Designing a nanobody against a putative transcriptional regulator from Bacillota

A site made of small side chains, exposed backbone groups and scattered charges poses an awkward chemical problem. A binder has to cover the nonpolar patches closely while giving partners to the polar groups that it takes out of water. Here a nanobody (VHH) faced such a surface, formed by helices and loops of a putative transcriptional regulator from Bacillota. All structures and outcomes below were computed predictions, and none was measured by experiment.

Target sequence: MAIQYKTNIISALKTAGYSTYRLRKEKLLGEATLQKFRNNELVSWENISIICKLLNCQPGDLMEYVPDTNETMKRN

Starting nanobody: QLQLVESGGGLVQAGGSMRLSCAASGTSNLNFVGWHRQAPGKQRELVAKIINGETYYDDSVKGRFTISRDNTKNTVYLQMNSLKVEDTAVYYCAAYERGSPLVFYWGQGTQVTVSS

Predicted starting complex, target first:
């Protein structure tokens, strides 16, 4: 059972003009939060809201629920 | 299956003008459209973007370049005026469609060469 990111958040932000330097300089996201994205770790809903605003998207564009059906599925 | 095709590049003298076009196919629901460029030996950088109806320009091109979009033709333009040798690069358009997953699509690029 897991909520997983569907896209590379850092790469999407960079392509949209938000480098990690710019994100820190403008105080849009903290370094701890950026590191969580690098590690595919979950962040607060407040941080998800910031991403959605910067990318003009919805939370469902960023993440999905992957059901836990261990016995019949293998991940590659 | 969003596809982007750039056109309009070429050779131009410094001080001249050029308009790049980026034709999008496979969807009309684009949420981000932007132009990036990559000069030889340098990292690809954002030049201009339209997102949520707002435009952004890198300081190096502000006042000289204009990004626009024609939704009826599903085409994005970059009007480049007062071109400088430093503007020489491969220009790429990038876009994503609102939806899932959020994935950027890139064109193949068009070469712009500014000679003195």
């Amino acid at each position: 059972m897991a909520i997983q990111y569907k896209t590379n958040i850092i790469s999407a932000l960079k392509t949209a003009g938000y480098s990690t330097y710019r994100l820190r300089k403008e105080k849009l996201l903290g370094e701890a939060t950026l590191q969580k994205f690098r590690n595919n770790e979950l962040v607060s809903w407040e941080n998800i809201s910031i991403i959605c605003k910067l990318l003009n998207c919805q939370p469902g564009d960023l993440m999905e629920y992957v059901p836990d059906t261990n016995e019949t599925m293998k991940r590659n | 299956q969003l596809q982007l095709v750039e056109s309009g590049g070429g050779l131009v003298q410094a001080g001249g003008s050029m308009r790049l076009s980026c034709a999008a196919s496979g969807t009309s629901n684009l949420n981000f459209v932007g132009w990036h460029r990559q000069a030889p030996g340098k990292q690809r950088e954002l030049v201009a973007k339209i997102i949520n109806g707002e435009t952004y320009y890198d300081d190096s091109v502000k006042g000289r370049f204009t990004i626009s979009r024609d939704n009826t033709k599903n085409t994005v333009y970059l009007q480049m005026n007062s071109l400088k040798v430093e503007d020489t690069a491969v220009y790429y358009c990038a876009a994503y469609e609102r939806g899932s997953p959020l994935v950027f699509y890139w064109g193949q690029g068009t070469q712009v060469t500014v000679s003195s």

Residues are numbered sequentially along each chain, without an antibody numbering scheme.

In the starting model, CDR1 residue N31 hydrogen-bonded to target N56, and F32 lay against target A16. In CDR2, I51 touched target L55 and N56, N52 touched target N56, and K49 hydrogen-bonded to the backbone of target A16. CDR3 reached target K6, T7, A12, T15, L55, C57 and D61, while the nanobody's framework residues H36 and W106 met target T15. A script chose the edits, all in the nanobody, and each candidate was built from and compared with the best design so far.

1. N52D with V103T ranked about level with the starting design, and neither edit was kept. Binder N52 had rested against target N56, whereas V103 had no consistent partner. The candidate could not be placed reliably on the target, so its contacts offered no explanation.

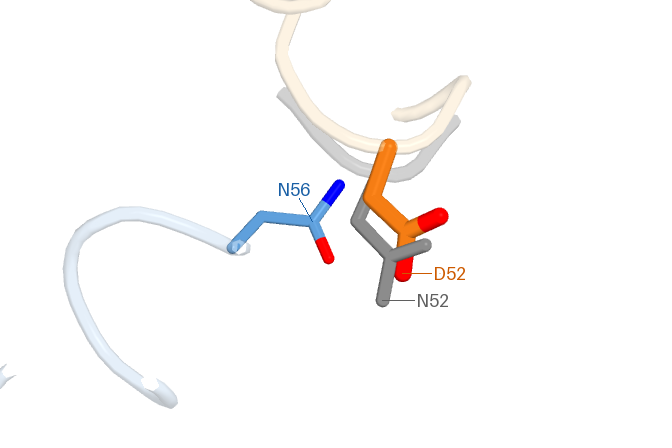
N52D beside target N56, with the old side chain in gray, the new one in orange and the target in blue. Each close-up shows one of several predicted models, with close polar atoms joined by dashes; the text follows the consensus of the predictions, so the two can differ.

2. K49W with F104M gave a poorer predicted binder. Binder K49 had sat near the like charge of target R22, but it had also donated a hydrogen bond to the backbone of target A16. Binder F104 had covered target A12 and T15. Losing that bond or that ring may have outweighed any relief from repulsion, although the new pose was uncertain and the edits could not be separated.

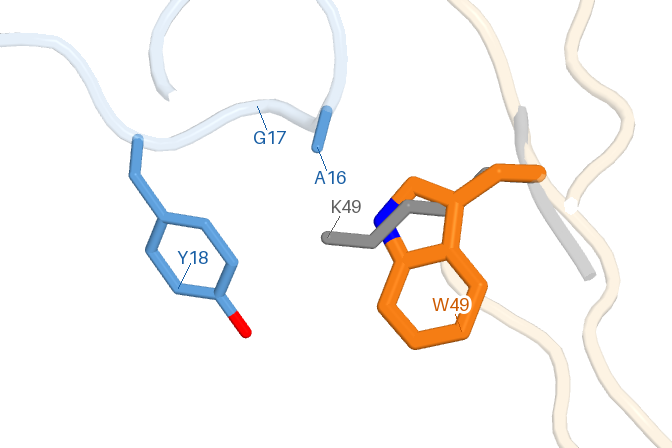
K49W laid onto the earlier design's pose, near target A16, G17 and Y18.

3. With F32M alone, predicted affinity fell. Phenylalanine had presented a flat, rigid face to the methyl group of target A16. Methionine is also nonpolar, but narrower and more flexible, which suggested that shape mattered here as well as hydrophobicity. No dependable pose emerged to confirm this.

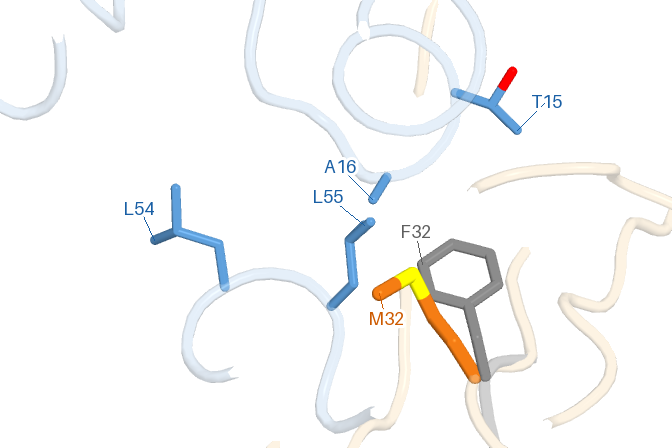
F32M superimposed on the earlier pose, with target T15, A16, L54 and L55.

4. The candidate carrying N52D and F104S ranked lower, and its position on the target was unresolved. Serine is too small and polar to replace a phenyl ring over target A12 and T15. Since N52D had already appeared in a candidate that ranked level, F104S was the likelier cause, though it was not tested alone.

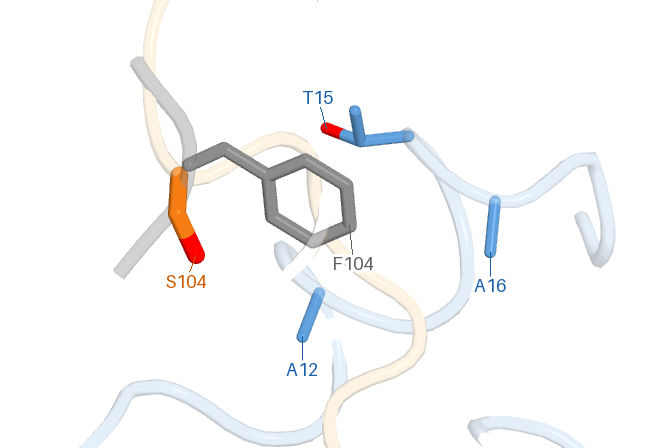
F104S placed on the earlier pose, beside target A12, T15 and A16.

5. I51L with N52D was predicted to bind far more tightly and became the best design so far. The partners did not change: binder L51 lay against target L55 and N56, and D52 against target N56. Leucine branches one carbon farther from the backbone than isoleucine does and may have fitted this surface more comfortably, but this comparison alone could credit neither edit. Both were carried forward.

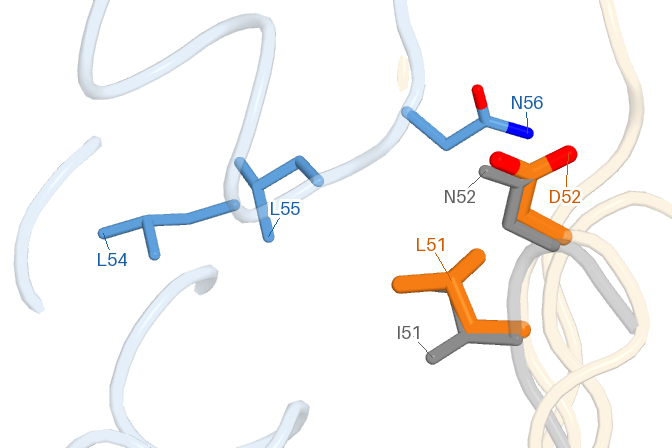
I51L and N52D alongside target L54, L55 and N56.

6. P101W ranked far lower. Binder P101 had nestled against target K6, just ahead of L102, whose backbone hydrogen-bonded to the target. Proline restricts its own backbone and may have held CDR3 in a shape suited to those bonds. Tryptophan removed that restraint and added bulk, and its contacts could not be assigned with confidence.

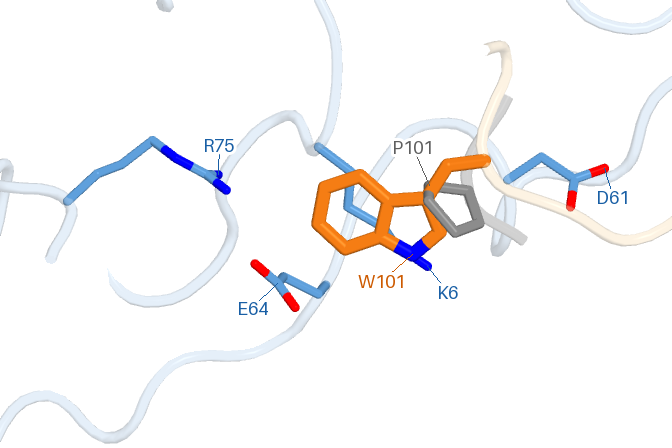
P101W with target K6, D61, E64 and R75.

7. Y96F together with P101A made a much poorer predicted binder, with no trustworthy pose. Phenylalanine lacks the hydroxyl with which binder Y96 could hydrogen-bond to the backbone of target L55, and alanine lacks the ring that had met target K6. Either loss, or both, could have been responsible.

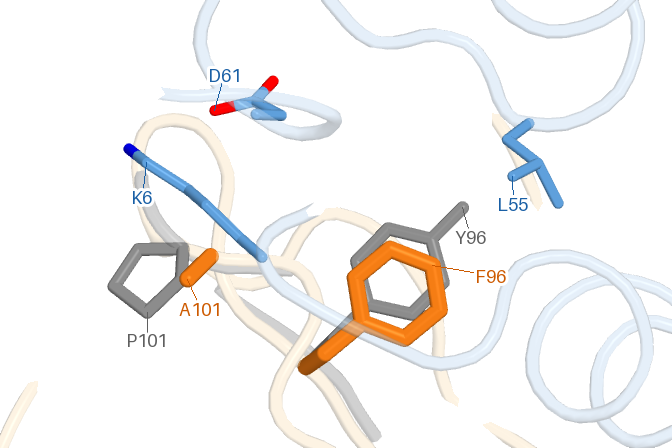
P101A and Y96F with target K6, L55 and D61.

8. P101L caused predicted affinity to fall sharply. Leucine could in principle have offered nonpolar contact to the carbon chain of target K6, yet the candidate found no well-defined placement. Large, medium and small replacements had now all appeared in much poorer candidates, pointing to proline's backbone geometry as the likely requirement.

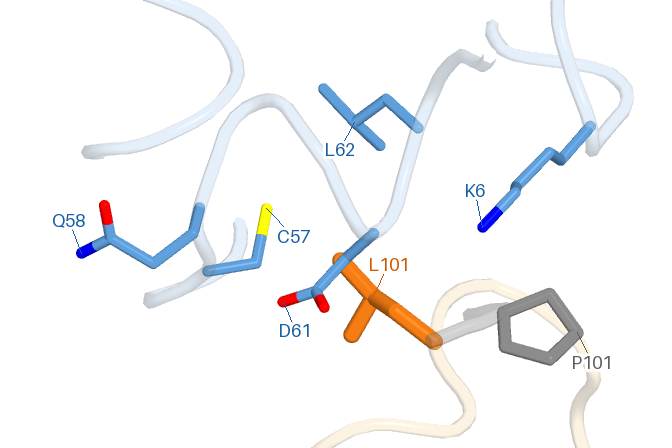
P101L overlaid on the earlier pose, with target K6, C57, Q58, D61 and L62.

9. D52G with L102A was predicted to bind much more weakly. Binder D52 had touched only target N56, whereas L102 had lain against target L55 and C57 while its backbone bonded to target T7 and D61. Alanine retains those backbone groups but loses most of the side chain that may have seated them. That explanation remained tentative, given the paired edits and an uncertain pose.

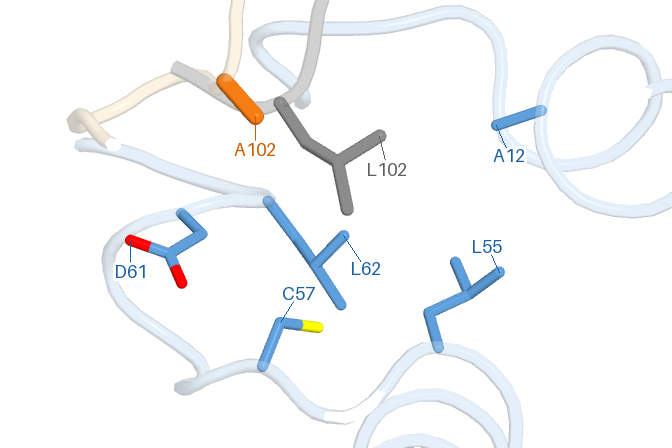
L102A set on the earlier pose, among target A12, L55, C57, D61 and L62.

10. F32I ranked far worse, and its docking was unreliable. Isoleucine is strongly hydrophobic, but it carries its bulk close to the backbone and has no flat face to lay over target A16. Together with the methionine result, this suggested a preference for an aromatic ring at binder position 32.

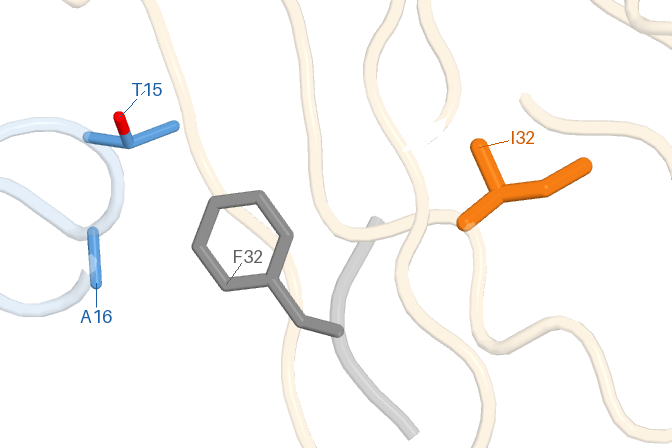
F32I mapped onto the earlier pose, next to target T15 and A16.

11. With F32Y, predicted affinity rose, and the edit joined the best design so far. Tyrosine preserved the ring contact with target A16, consistent with the inferred aromatic preference. No hydrogen bond to the target appeared for the new hydroxyl, and binder H36 lost its bond to the backbone of target T15, so the contacts did not explain the gain.

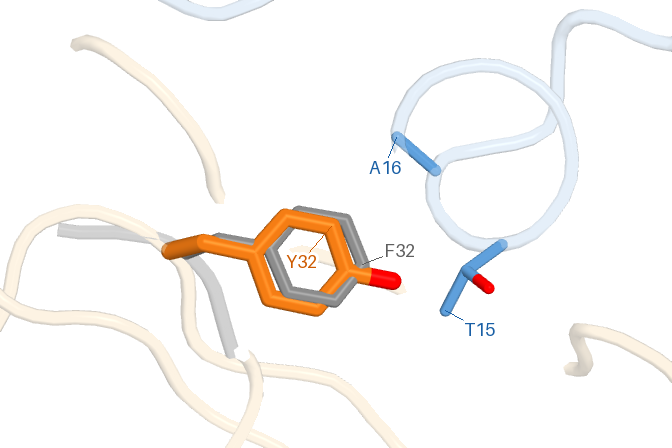
F32Y beside target T15 and A16.

12. D52G on its own left the ranking essentially unchanged, and aspartate was retained. Glycine only grazed target N56, where aspartate had made fuller contact, so neither that contact nor the negative charge seemed essential. In hindsight, this pointed to L102A as the main liability in candidate 9.

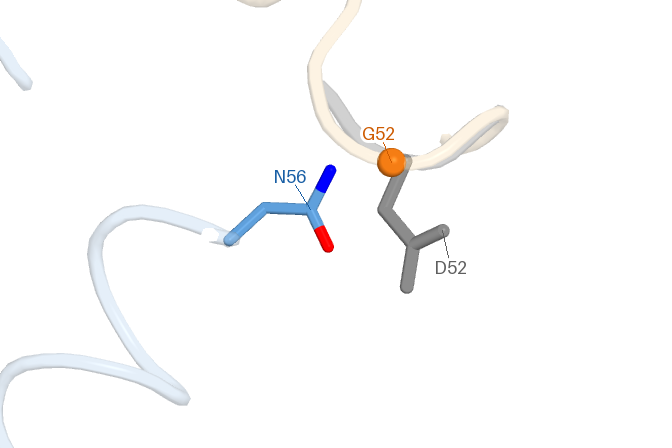
D52G next to target N56.

13. D52R was a far poorer predicted binder. Arginine maintained contact with target N56 and added hydrogen bonds to that residue and to the backbone of target K53, so the contacts alone did not account for the fall. Confining a long, charged side chain, or bringing it near target K53, may have cost more than those bonds returned.

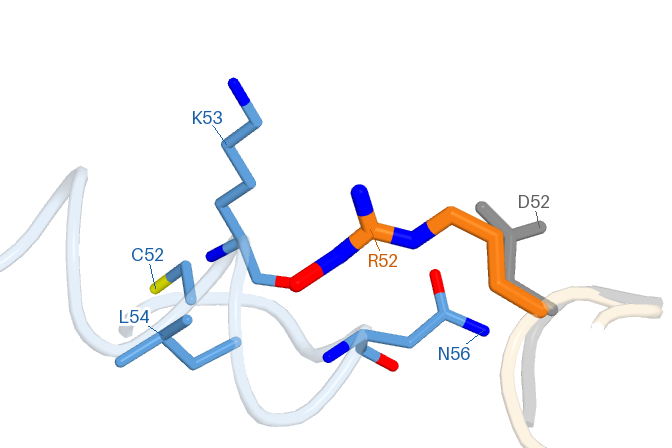
D52R with target C52, K53, L54 and N56.

14. G99Y ranked higher and was carried forward into the best design so far. Glycine in this CDR3 position had merely brushed target D61, whereas tyrosine lay against target Q58. An aromatic ring can cover both the methylene groups and the flat amide of glutamine, so the edit plausibly extended the interface.

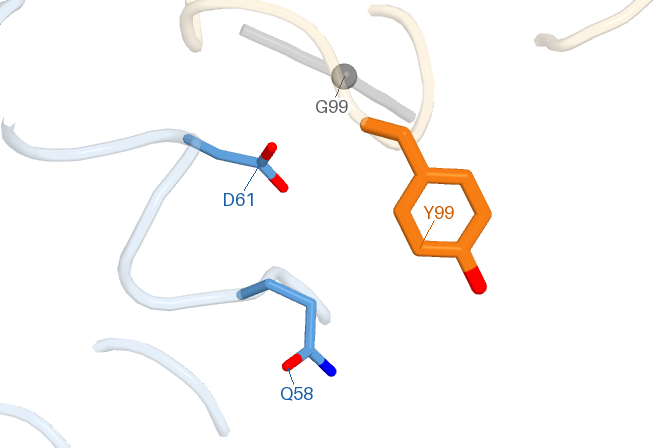
G99Y near target Q58 and D61.

15. Y32D with Y56I was predicted to bind far more weakly and yielded no reliable pose. Aspartate replaced the ring over target A16 with a short, charged group that is costly to remove from water. Binder Y56 had made only glancing contact with target R22. The earlier results at position 32 made Y32D the stronger suspect, without clearing Y56I.

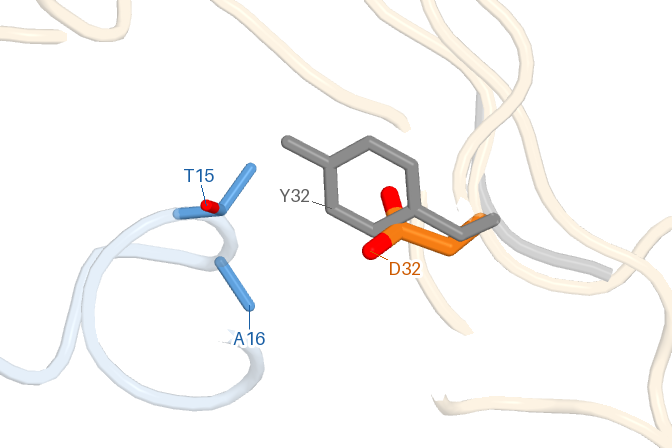
Y32D laid over the earlier pose, by target T15 and A16.

16. L51I, which restored the starting residue, ranked far lower. Isoleucine still touched target L55 and N56, and binder N31 even gained a hydrogen bond to the backbone of target L55. This single edit isolated position 51 and supported I51L as the main source of the gain in candidate 5. The contacts did not reveal why, but a better fit of leucine's branching remained a reasonable inference.

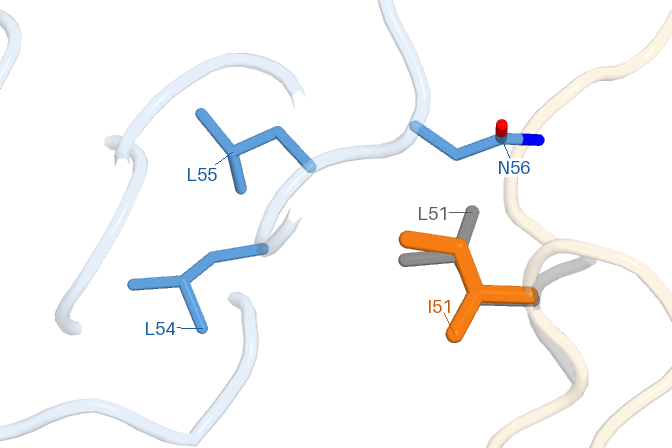
L51I alongside target L54, L55 and N56.

The best design overall was candidate 14, carrying F32Y, I51L, N52D and G99Y. It ranked far higher than the starting nanobody, and its interface was predicted with confidence.

Final nanobody: QLQLVESGGGLVQAGGSMRLSCAASGTSNLNYVGWHRQAPGKQRELVAKILDGETYYDDSVKGRFTISRDNTKNTVYLQMNSLKVEDTAVYYCAAYERYSPLVFYWGQGTQVTVSS

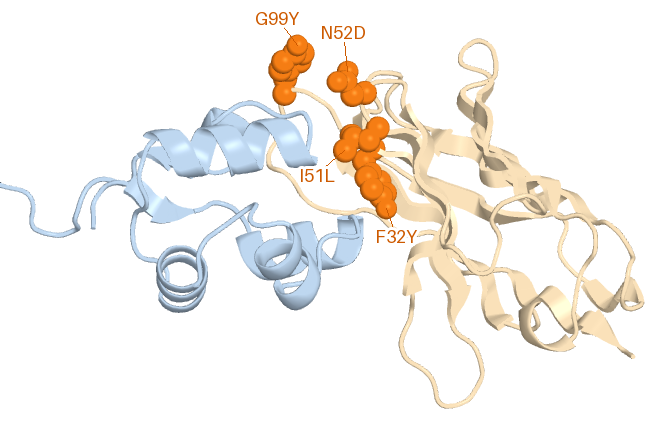
The whole final complex, with the target in pale blue, the binder in pale orange and the side chains that differ from the start as orange spheres.

For this target, the predictions favored side chains of particular shape over hydrophobicity alone. Binder position 51 did best with leucine against target L55 and N56. Position 32 did best with an aromatic ring over target A16, tyrosine ahead of phenylalanine. In CDR3, the predictions favored tyrosine at 99 against target Q58 and proline at 101 against target K6.

Evidence from paired edits also supported keeping binder L102, which in the final model met target L55, C57 and L62 while its backbone bonded to target T7 and D61, and binder F104, which covered target A12, T15 and A16. Binder N31, K49 and Y96 supplied hydrogen bonds to the target's backbone, although their individual value was never isolated.

The predictions disfavored isoleucine at binder position 51, nonaromatic residues at 32, replacement of the proline at 101 and, less certainly, small side chains at 102 and 104. Position 52 accepted aspartate or glycine, but arginine there was a residue to avoid, despite its extra modelled hydrogen bonds.